A methionine, with tyrosines and an arginine nearby, lay at the heart of the binding site on the zinc ribbon domain-containing protein of a Candidatus Bathyarchaeota archaeon. A two-helix minibinder of 63 residues covered this patch of strands and loops. All structures and shifts in affinity described here came from computation, not experiment.

Target sequence: MPEATYLIRGVEDLEALGRWLEQLIRYNGGRVDYSSITAEEVKIRGLIMREAVARAIVFAGPAVAGAGIDMHLVKHEEGALFHIAVMPYYVYSTYVEGQTFYDNQDSNYYWSVLINQIQTYYKLEPTTERITPAPPPTPPSPPGAPPQPVKCPYCGREATYIPQYGRYYCYNCRRYI

Starting binder sequence: NIIEELIKEHDETSPSIFSKYVDLIYESSDSDEKEELYQEYLREMKAAHKEFIFLIKLAKLLQ

In silico complex, binder last:
């Protein structure tokens, strides 16, 4: 699974870290397709491509193999939570069906490159804590019988009723049930 | 130019597939579900690429 979440301690300026991550993608020859950078949350989506000129020769068009990158930062009491995913990505190819079109060698390579570059400046502590949207604040509930407790079917811990969606949410599994 | 149009259409399809599955995988909290979604992503990207290659070959044949 080509994703991980890290805790980065001592991050005070999330926006500056986000802008630096954008530049890191570009430094590695990539492009940023989407970027949303705020003081509380950063979302970046990009692509690092490698032009495969030899693959284009037969079909007379460029063939590109690369790595799709998703980065997500949220502010945390101790710094920032950082989620990164690097997945195989195809722009197009002109002639080779079973060869490298979803080859994860490029995504594994760029995973290592990006993580090592980030680790030059930041400590990346692996964590199971997820970056998830917080449940909406509970408004004053309309009167009615309080919902009965429900256990999460996946972990067995008590799930929390979220009245705005009429659903239970498991904070241990970080999912609606 | 039909080949140019096909390239443009493919350039729109691949980011859409990537964005869809990154969002689904990120929101899942189950590692088996994440792996299933990842395998589905790979299948959809491969299928989109195969269709693109087929259409390019057909367009070149009809020139």
């Amino acid at each position: 699974m080509p994703e991980a979440t890290y805790l980065i301690r001592g991050v005070e300026d999330l926006e500056a870290l986000g802008r630096w991550l954008e530049q890191l993608i570009r430094y590695n020859g990539g492009r940023v397709d989407y970027s949303s950078i705020t003081a509380e949350e950063v979302k970046i989506r990009g692509l690092i491509m490698r032009e495969a000129v030899a693959r284009a020769i037969v079909f007379a068009g460029p063939a590109v193999a690369g790595a799709g990158i998703d980065m997500h930062l949220v502010k945390h009491e101790e710094g920032a939570l950082f989620h990164i995913a690097v997945m195989p990505y195809y722009v197009y190819s002109t002639y080779v069906e079973g060869q490298t079109f979803y080859d994860n060698q490029d995504s594994n390579y760029y995973w290592s490159v990006l993580i090592n570059q980030i680790q030059t400046y930041y400590k990346l502590e692996p964590t199971t804590e997820r970056i998830t949207p917080a449940p909406p604040p509970t408004p004053p509930s309309p009167p009615g019988a309080p919902p009965q407790p429900v256990k999460c079917p996946y972990c067995g811990r008590e799930a929390t009723y979220i009245p705005q969606y009429g659903r239970y949410y498991c904070y241990n599994c970080r999912r609606y049930i | 130019n039909i080949i140019e149009e096909l390239i443009k259409e493919h350039d729109e399809t691949s980011p859409s597939i990537f964005s869809k599955y990154v969002d689904l995988i990120y929101e899942s909290s189950d590692s088996d579900e994440k792996e299933e979604l990842y395998q589905e992503y790979l299948r959809e990207m491969k299928a989109a690429h195969k269709e693109f290659i087929f259409l390019i070959k057909l367009a070149k044949l009809l020139q």

The binder's first helix crossed the target's Arg45, Met87 and Tyr89, while its second followed the loop beginning at Pro88. Each candidate was made from, and compared with, the best design so far, called the template.

F18D+F52L was expected to reduce affinity sharply. The binder's Phe18 had nestled among target Arg45, Gly68, Ile69, Met87 and Tyr89, and its Phe52 had touched target Tyr92. The candidate could not be placed reliably. Putting a carboxylate in a largely nonpolar hollow was the likelier cause, although the two mutations were not separated.

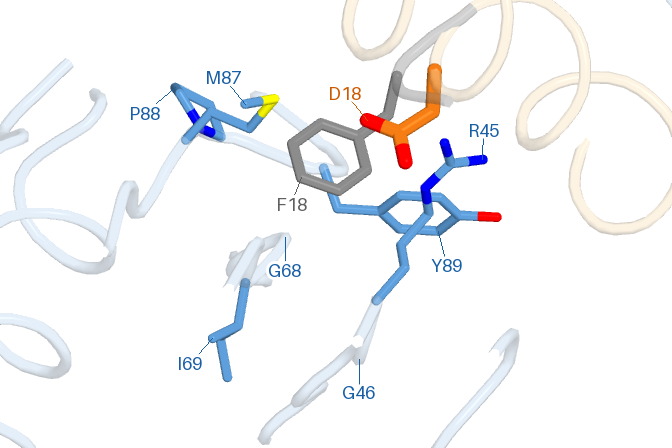
F18D beside target Arg45, Ile69, Met87 and Tyr89, with the old side chain gray, the new one orange and target residues blue. Throughout, dashed lines are the polar contacts of just the one model drawn; the discussion ignores those that don't recur across predictions.

K60A left predicted affinity about the same. Near the end of the second helix, the binder's Lys60 had leaned on target Phe59, whereas alanine made no consistent contact. That peripheral interaction apparently contributed little.

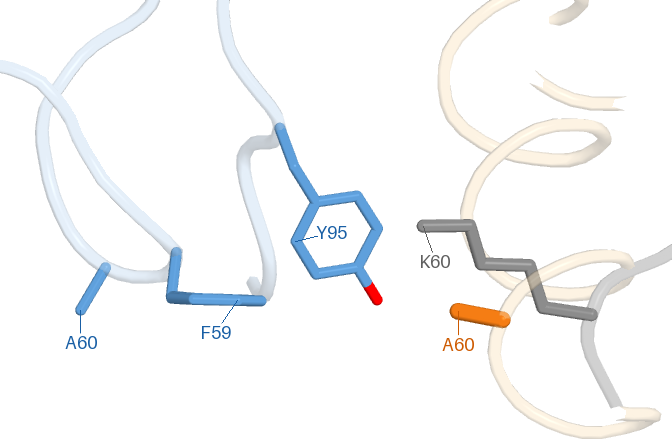
K60A near target Phe59, Ala60 and Tyr95.

A reduction in affinity was expected from S14W. Ser14, in the binder's first helix, had only grazed target Tyr89 and Tyr90. Tryptophan reached target Leu47, Gly68 and Tyr89, but the binder shifted and its Leu42 left target Pro88. Despite some new contacts elsewhere, the large ring seemed to fit only by disturbing the existing arrangement.

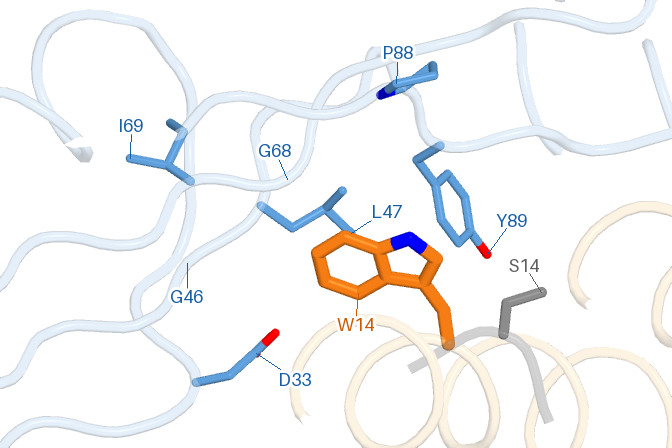
S14W with target Leu47, Gly68, Pro88 and Tyr89.

F18V+Y26F was also expected to reduce affinity. Valine shrank the binder side chain that filled the hollow beside target Met87. Phenylalanine removed the hydroxyl from binder Tyr26, which had rested against target His83 and hydrogen-bonded to the Ile131 backbone. No dependable binding mode emerged, and either loss could have been responsible.

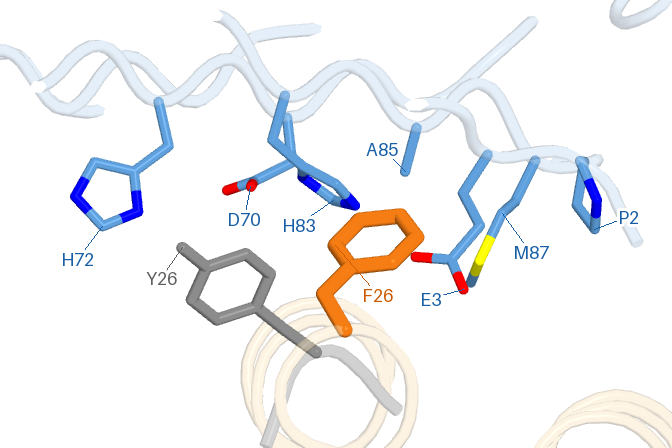
Y26F, overlaid on the template's pose, near target Asp70, His72 and His83.

For E33M+Y38W, the expectation was lower affinity. In the binder's second helix, Glu33 had no regular partner, but Tyr38 fitted against target Met1, Pro2, Met87 and Pro88. A larger ring may have crowded that space, though the paired mutations and the candidate's uncertain placement left this unproven.

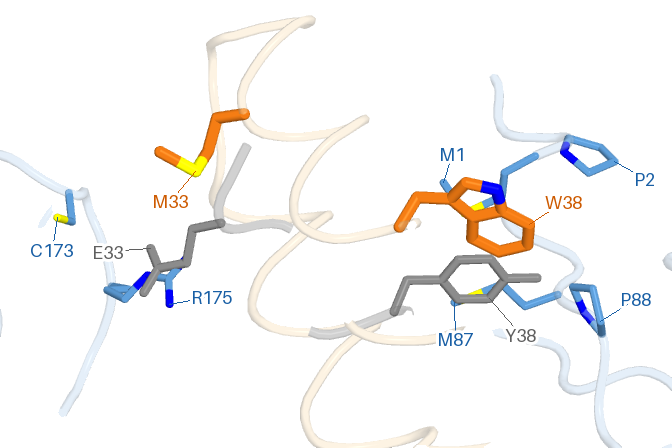
Y38W and E33M with target Met1, Pro2, Met87, Pro88 and Arg175.

K46E was expected to enhance affinity, and this candidate became the template. Lys46, in the binder's second helix, had touched only target Tyr102. Glutamate kept that contact, added Val91 and hydrogen-bonded to both the side chain and backbone of target Ser93. The binder shifted, bringing its Leu42 against target Val91 and Tyr102. Unlike lysine, a carboxylate can accept hydrogen bonds, which plausibly helped anchor the helix to this loop.

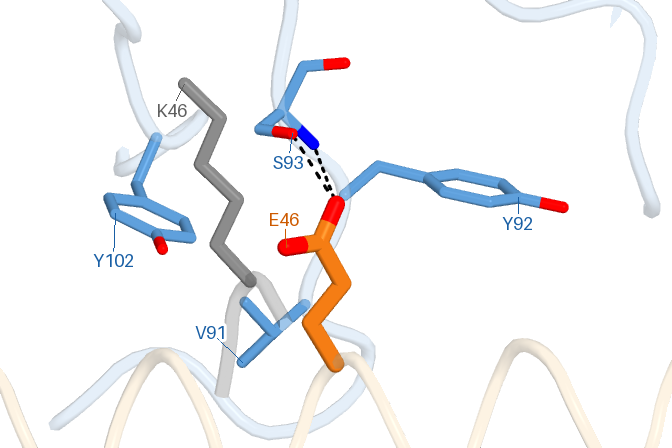
K46E with target Val91, Tyr92, Ser93 and Tyr102.

With K34M+L42K, a large reduction in affinity was expected. The binder's Lys34 had formed a salt bridge with target Glu3, although it also lay near the like charge of Arg130. Its Leu42 had sat among target Pro88, Val91 and Tyr102. The pair removed the bridge and put a charge in a hydrophobic patch. Either could have mattered, and the model settled on no clear orientation.

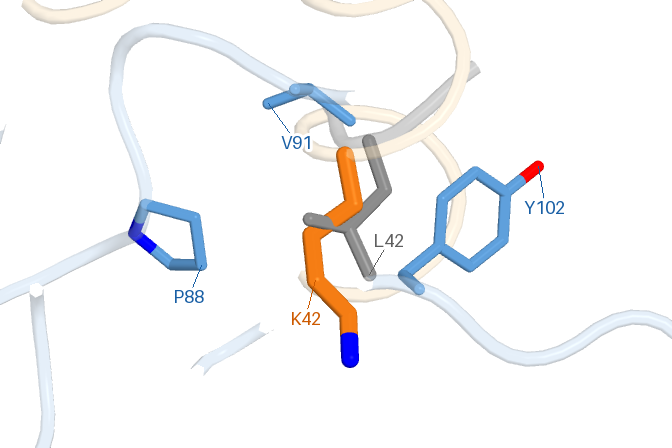
L42K, overlaid on the template's pose, with target Pro88, Val91 and Tyr102.

V22E was expected to reduce affinity severely. Val22, in the binder's first helix, had lain against target Asp70 and Met87. The candidate's position was unresolved, but glutamate would probably have been partly buried beside the aspartate, paying for both lost hydration and charge repulsion.

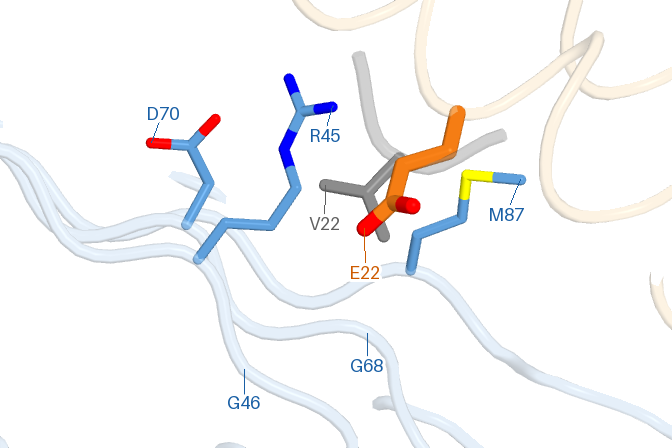
V22E with target Arg45, Asp70 and Met87.

Enhanced affinity was expected for P15W+M45E, which became the template. The binder's Pro15 had by now only brushed target Tyr89. Tryptophan spread across target Asp33, Arg45, Gly46, Leu47 and Tyr89, and its backbone hydrogen-bonded to Tyr89. In the second helix, Glu45 kept methionine's contact with target Val91 but gave up Tyr89. Binder Asp11 and Ser14 also engaged target Tyr90. The broad indole surface offered an attractive explanation, but neither mutation was tried alone.

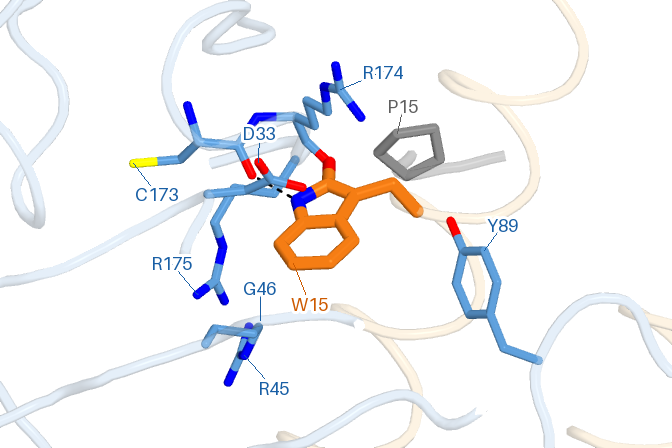
P15W with target Asp33, Arg45, Gly46 and Tyr89.

D23E+E46Y was expected to reduce affinity greatly. The binder's Asp23 had formed a salt bridge with target Arg45, which the longer glutamate scarcely reached. Tyrosine at binder position 46 lay against target Val91, Thr100 and Tyr102 but made no hydrogen bonds to Ser93, and the binder moved. With a polar anchor gone from each helix, the cost could not be assigned to one mutation.

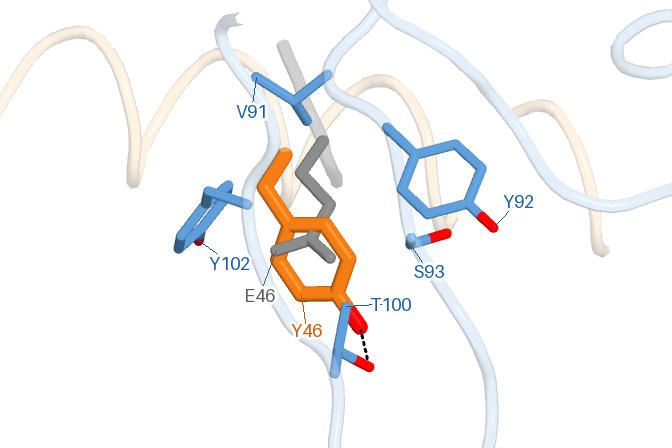
E46Y with target Val91, Ser93, Thr100 and Tyr102.

Y26H, toward the end of the binder's first helix, was expected to enhance affinity and was carried forward in the template. Histidine did what tyrosine had been doing, hydrogen-bonding to target His72 and touching His72, His83 and Ile131. Binder Ser29 gained a contact with target Arg130. The smaller ring may have fitted more comfortably, but the contacts did not clearly explain the gain.

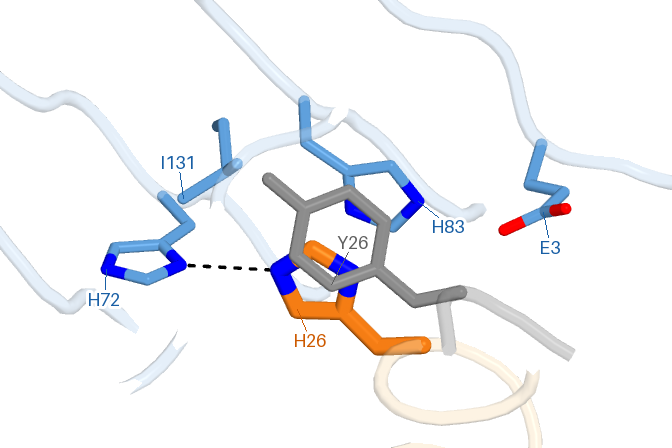
Y26H with target Glu3, His72, His83 and Ile131.

A steep reduction in affinity was expected when I25F was introduced. The binder's Ile25 had touched target Met1, Glu3 and Met87, and phenylalanine retained only Met1 and Glu3. Along the same helix, binder Phe18 lost its contact with target Arg45 and Ser19 lost its hydrogen bond to that residue. Although binder His26 gained a bond to target Asp70, the rigid ring appeared to unseat the helix.

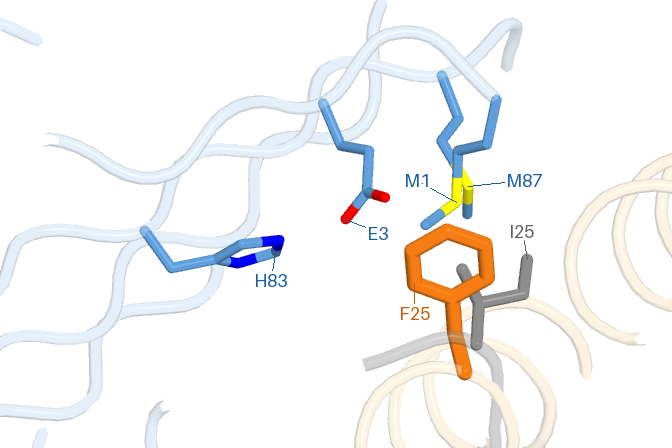
I25F with target Met1, Glu3, His83 and Met87.

S29N was expected to make little difference to affinity. In the loop between the binder's helices, Ser29 had touched target Arg130 and hydrogen-bonded to Arg175. Asparagine bonded to Arg130 instead, apparently an even exchange of one arginine for another.

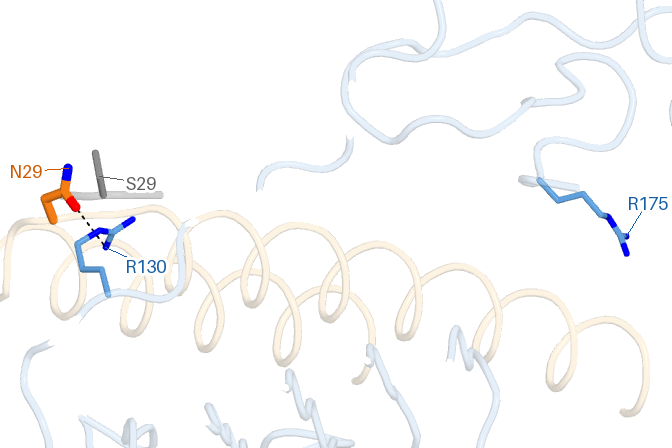
S29N with target Arg130 and Arg175.

L24D was expected to reduce affinity drastically. Leu24, in the binder's first helix, had no lasting contact with the target, and the candidate had no trustworthy docked position, so interface contacts offered no explanation. Aspartate favors helices much less than leucine does and may have destabilized the binder itself.

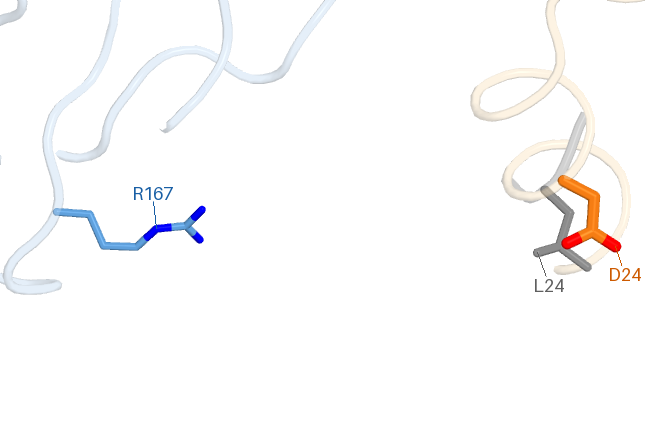
L24D with target Arg167.

No appreciable change in affinity was expected from E46D. The shorter binder side chain lost target Val91 but kept Tyr102 and the hydrogen bonds to Ser93, to which binder Lys50 now also bonded. Reaching Ser93 seemed to matter more than side-chain length. The template retained glutamate.

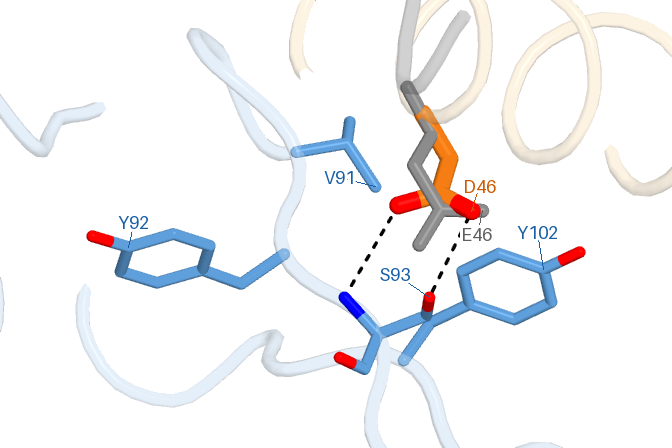
E46D with target Val91, Ser93 and Tyr102.

L42V was expected to reduce affinity. Leucine at this binder position had spanned target Pro88, Val91 and Tyr102, while valine reached only Tyr102. Binder Glu46 also lost its hold on target Ser93 and Tyr102. Leucine's extra length therefore seemed both to fill the patch and to position the polar anchor one turn away.

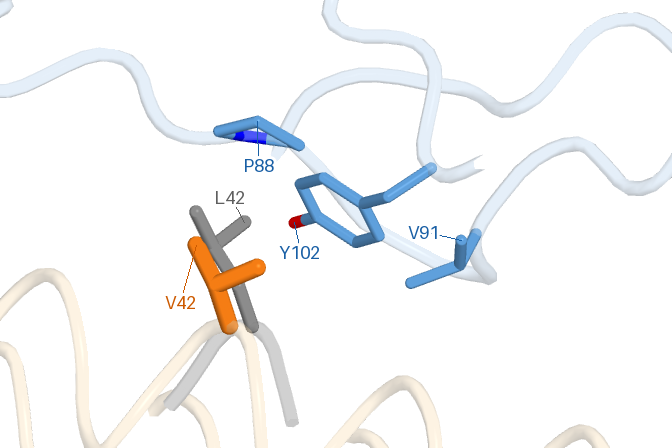
L42V with target Pro88, Val91 and Tyr102.

The expected effect of Y41K was a large reduction in affinity. Like the binder's Tyr41, lysine touched target Met87 and hydrogen-bonded to the Pro88 backbone. However, the binder shifted, separating its Ser19 from target Arg45 and loosening its His26 from target His72. The aromatic ring may have braced the interface in a way that a flexible, charged chain could not.

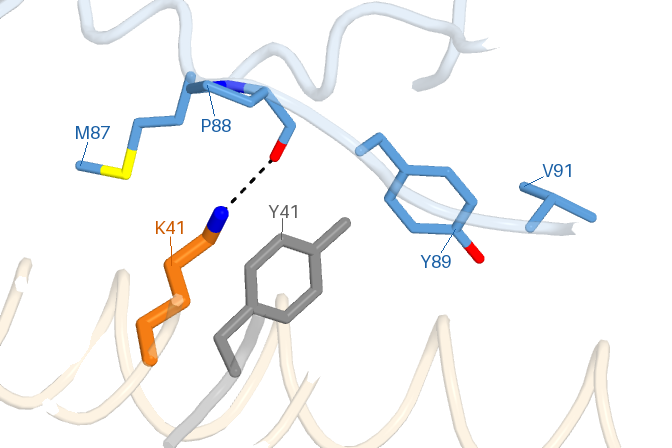
Y41K with target Met87, Pro88, Tyr89 and Val91.

H26Y+E46K, which restored two starting residues, was expected to reduce affinity. Binder Tyr26 kept target His72 and His83 but lost Ile131. Binder Lys46 merely skimmed target Tyr90, leaving Val91, Ser93 and Tyr102, and the whole binder shifted. The outcome agreed with the earlier gains from the opposite mutations made singly.

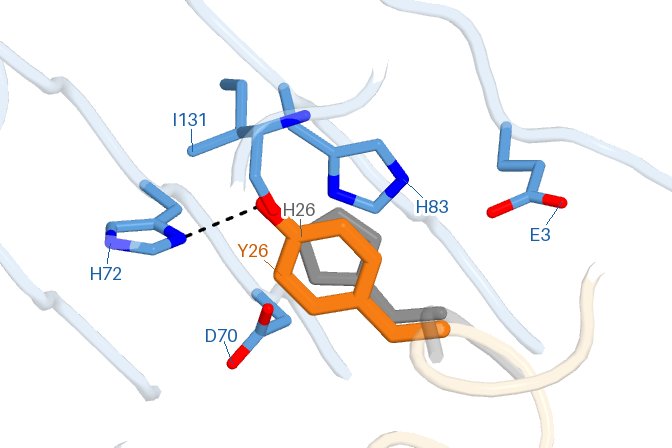
H26Y, with the template overlaid on the new pose, beside target His72, His83 and Ile131.

E46W+H49L was expected to leave affinity essentially unchanged, and the template was kept. Binder Trp46 lay against target Tyr92, Ser93 and Tyr102 and still hydrogen-bonded to Ser93, though not to its backbone. One turn along, leucine kept histidine's contact with target Tyr90 and exchanged Ala63 for Tyr92. Added nonpolar contact may have offset the lost bond, so an acid at position 46 was not indispensable, at least alongside Leu49.

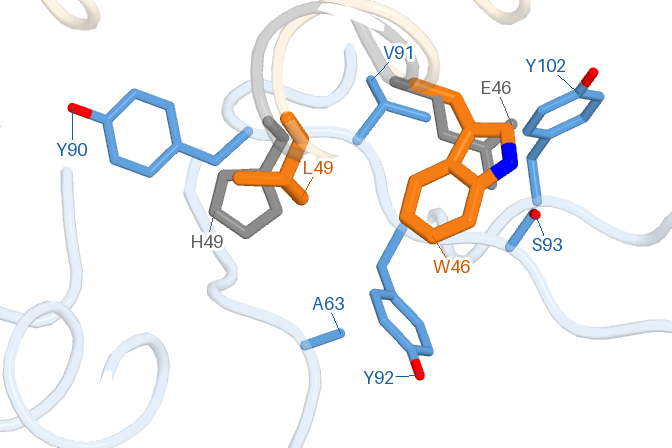
E46W and H49L with target Ala63, Tyr90, Tyr92, Ser93 and Tyr102.

The best design overall carried P15W+Y26H+M45E+K46E. It was expected to have much higher affinity than the starting binder, and its interface was modelled with confidence.

Final binder sequence: NIIEELIKEHDETSWSIFSKYVDLIHESSDSDEKEELYQEYLREEEAAHKEFIFLIKLAKLLQ

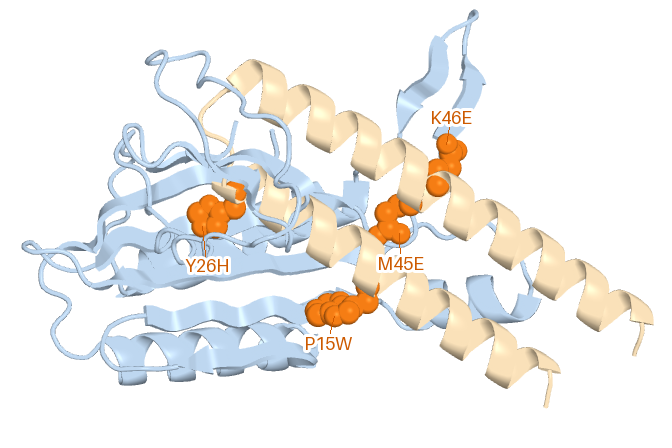
The final complex, with the target pale blue, the binder pale orange and side chains that differ from the start as orange spheres.

Taken together, the predictions favored a closely fitted, mostly nonpolar core around target Met87 and Pro88. On the binder, this meant valine at position 22, isoleucine at 25, tyrosine at 41 and leucine at 42. Phe18 and Tyr38 also belonged to this core, although they were changed only in paired mutations. Tryptophan at 15, introduced together with Glu45, extended the interface over the target strand bearing Arg45 and Leu47.

Around the core, the predictions favored histidine at binder position 26, against target His72 and His83, and a side chain at 46 that hydrogen-bonded to target Ser93. Glutamate or aspartate served there, as did tryptophan when paired with Leu49. The best design also kept the salt bridges from binder Asp23 to target Arg45 and from binder Lys34 to target Glu3, while binder positions 29 and 60 tolerated substitution. The changes to avoid were new charges in the core, bulky rings at 14 or 25, a shorter side chain at 42, a return to lysine at 46, and aspartate at 24, even though that position lay outside the interface.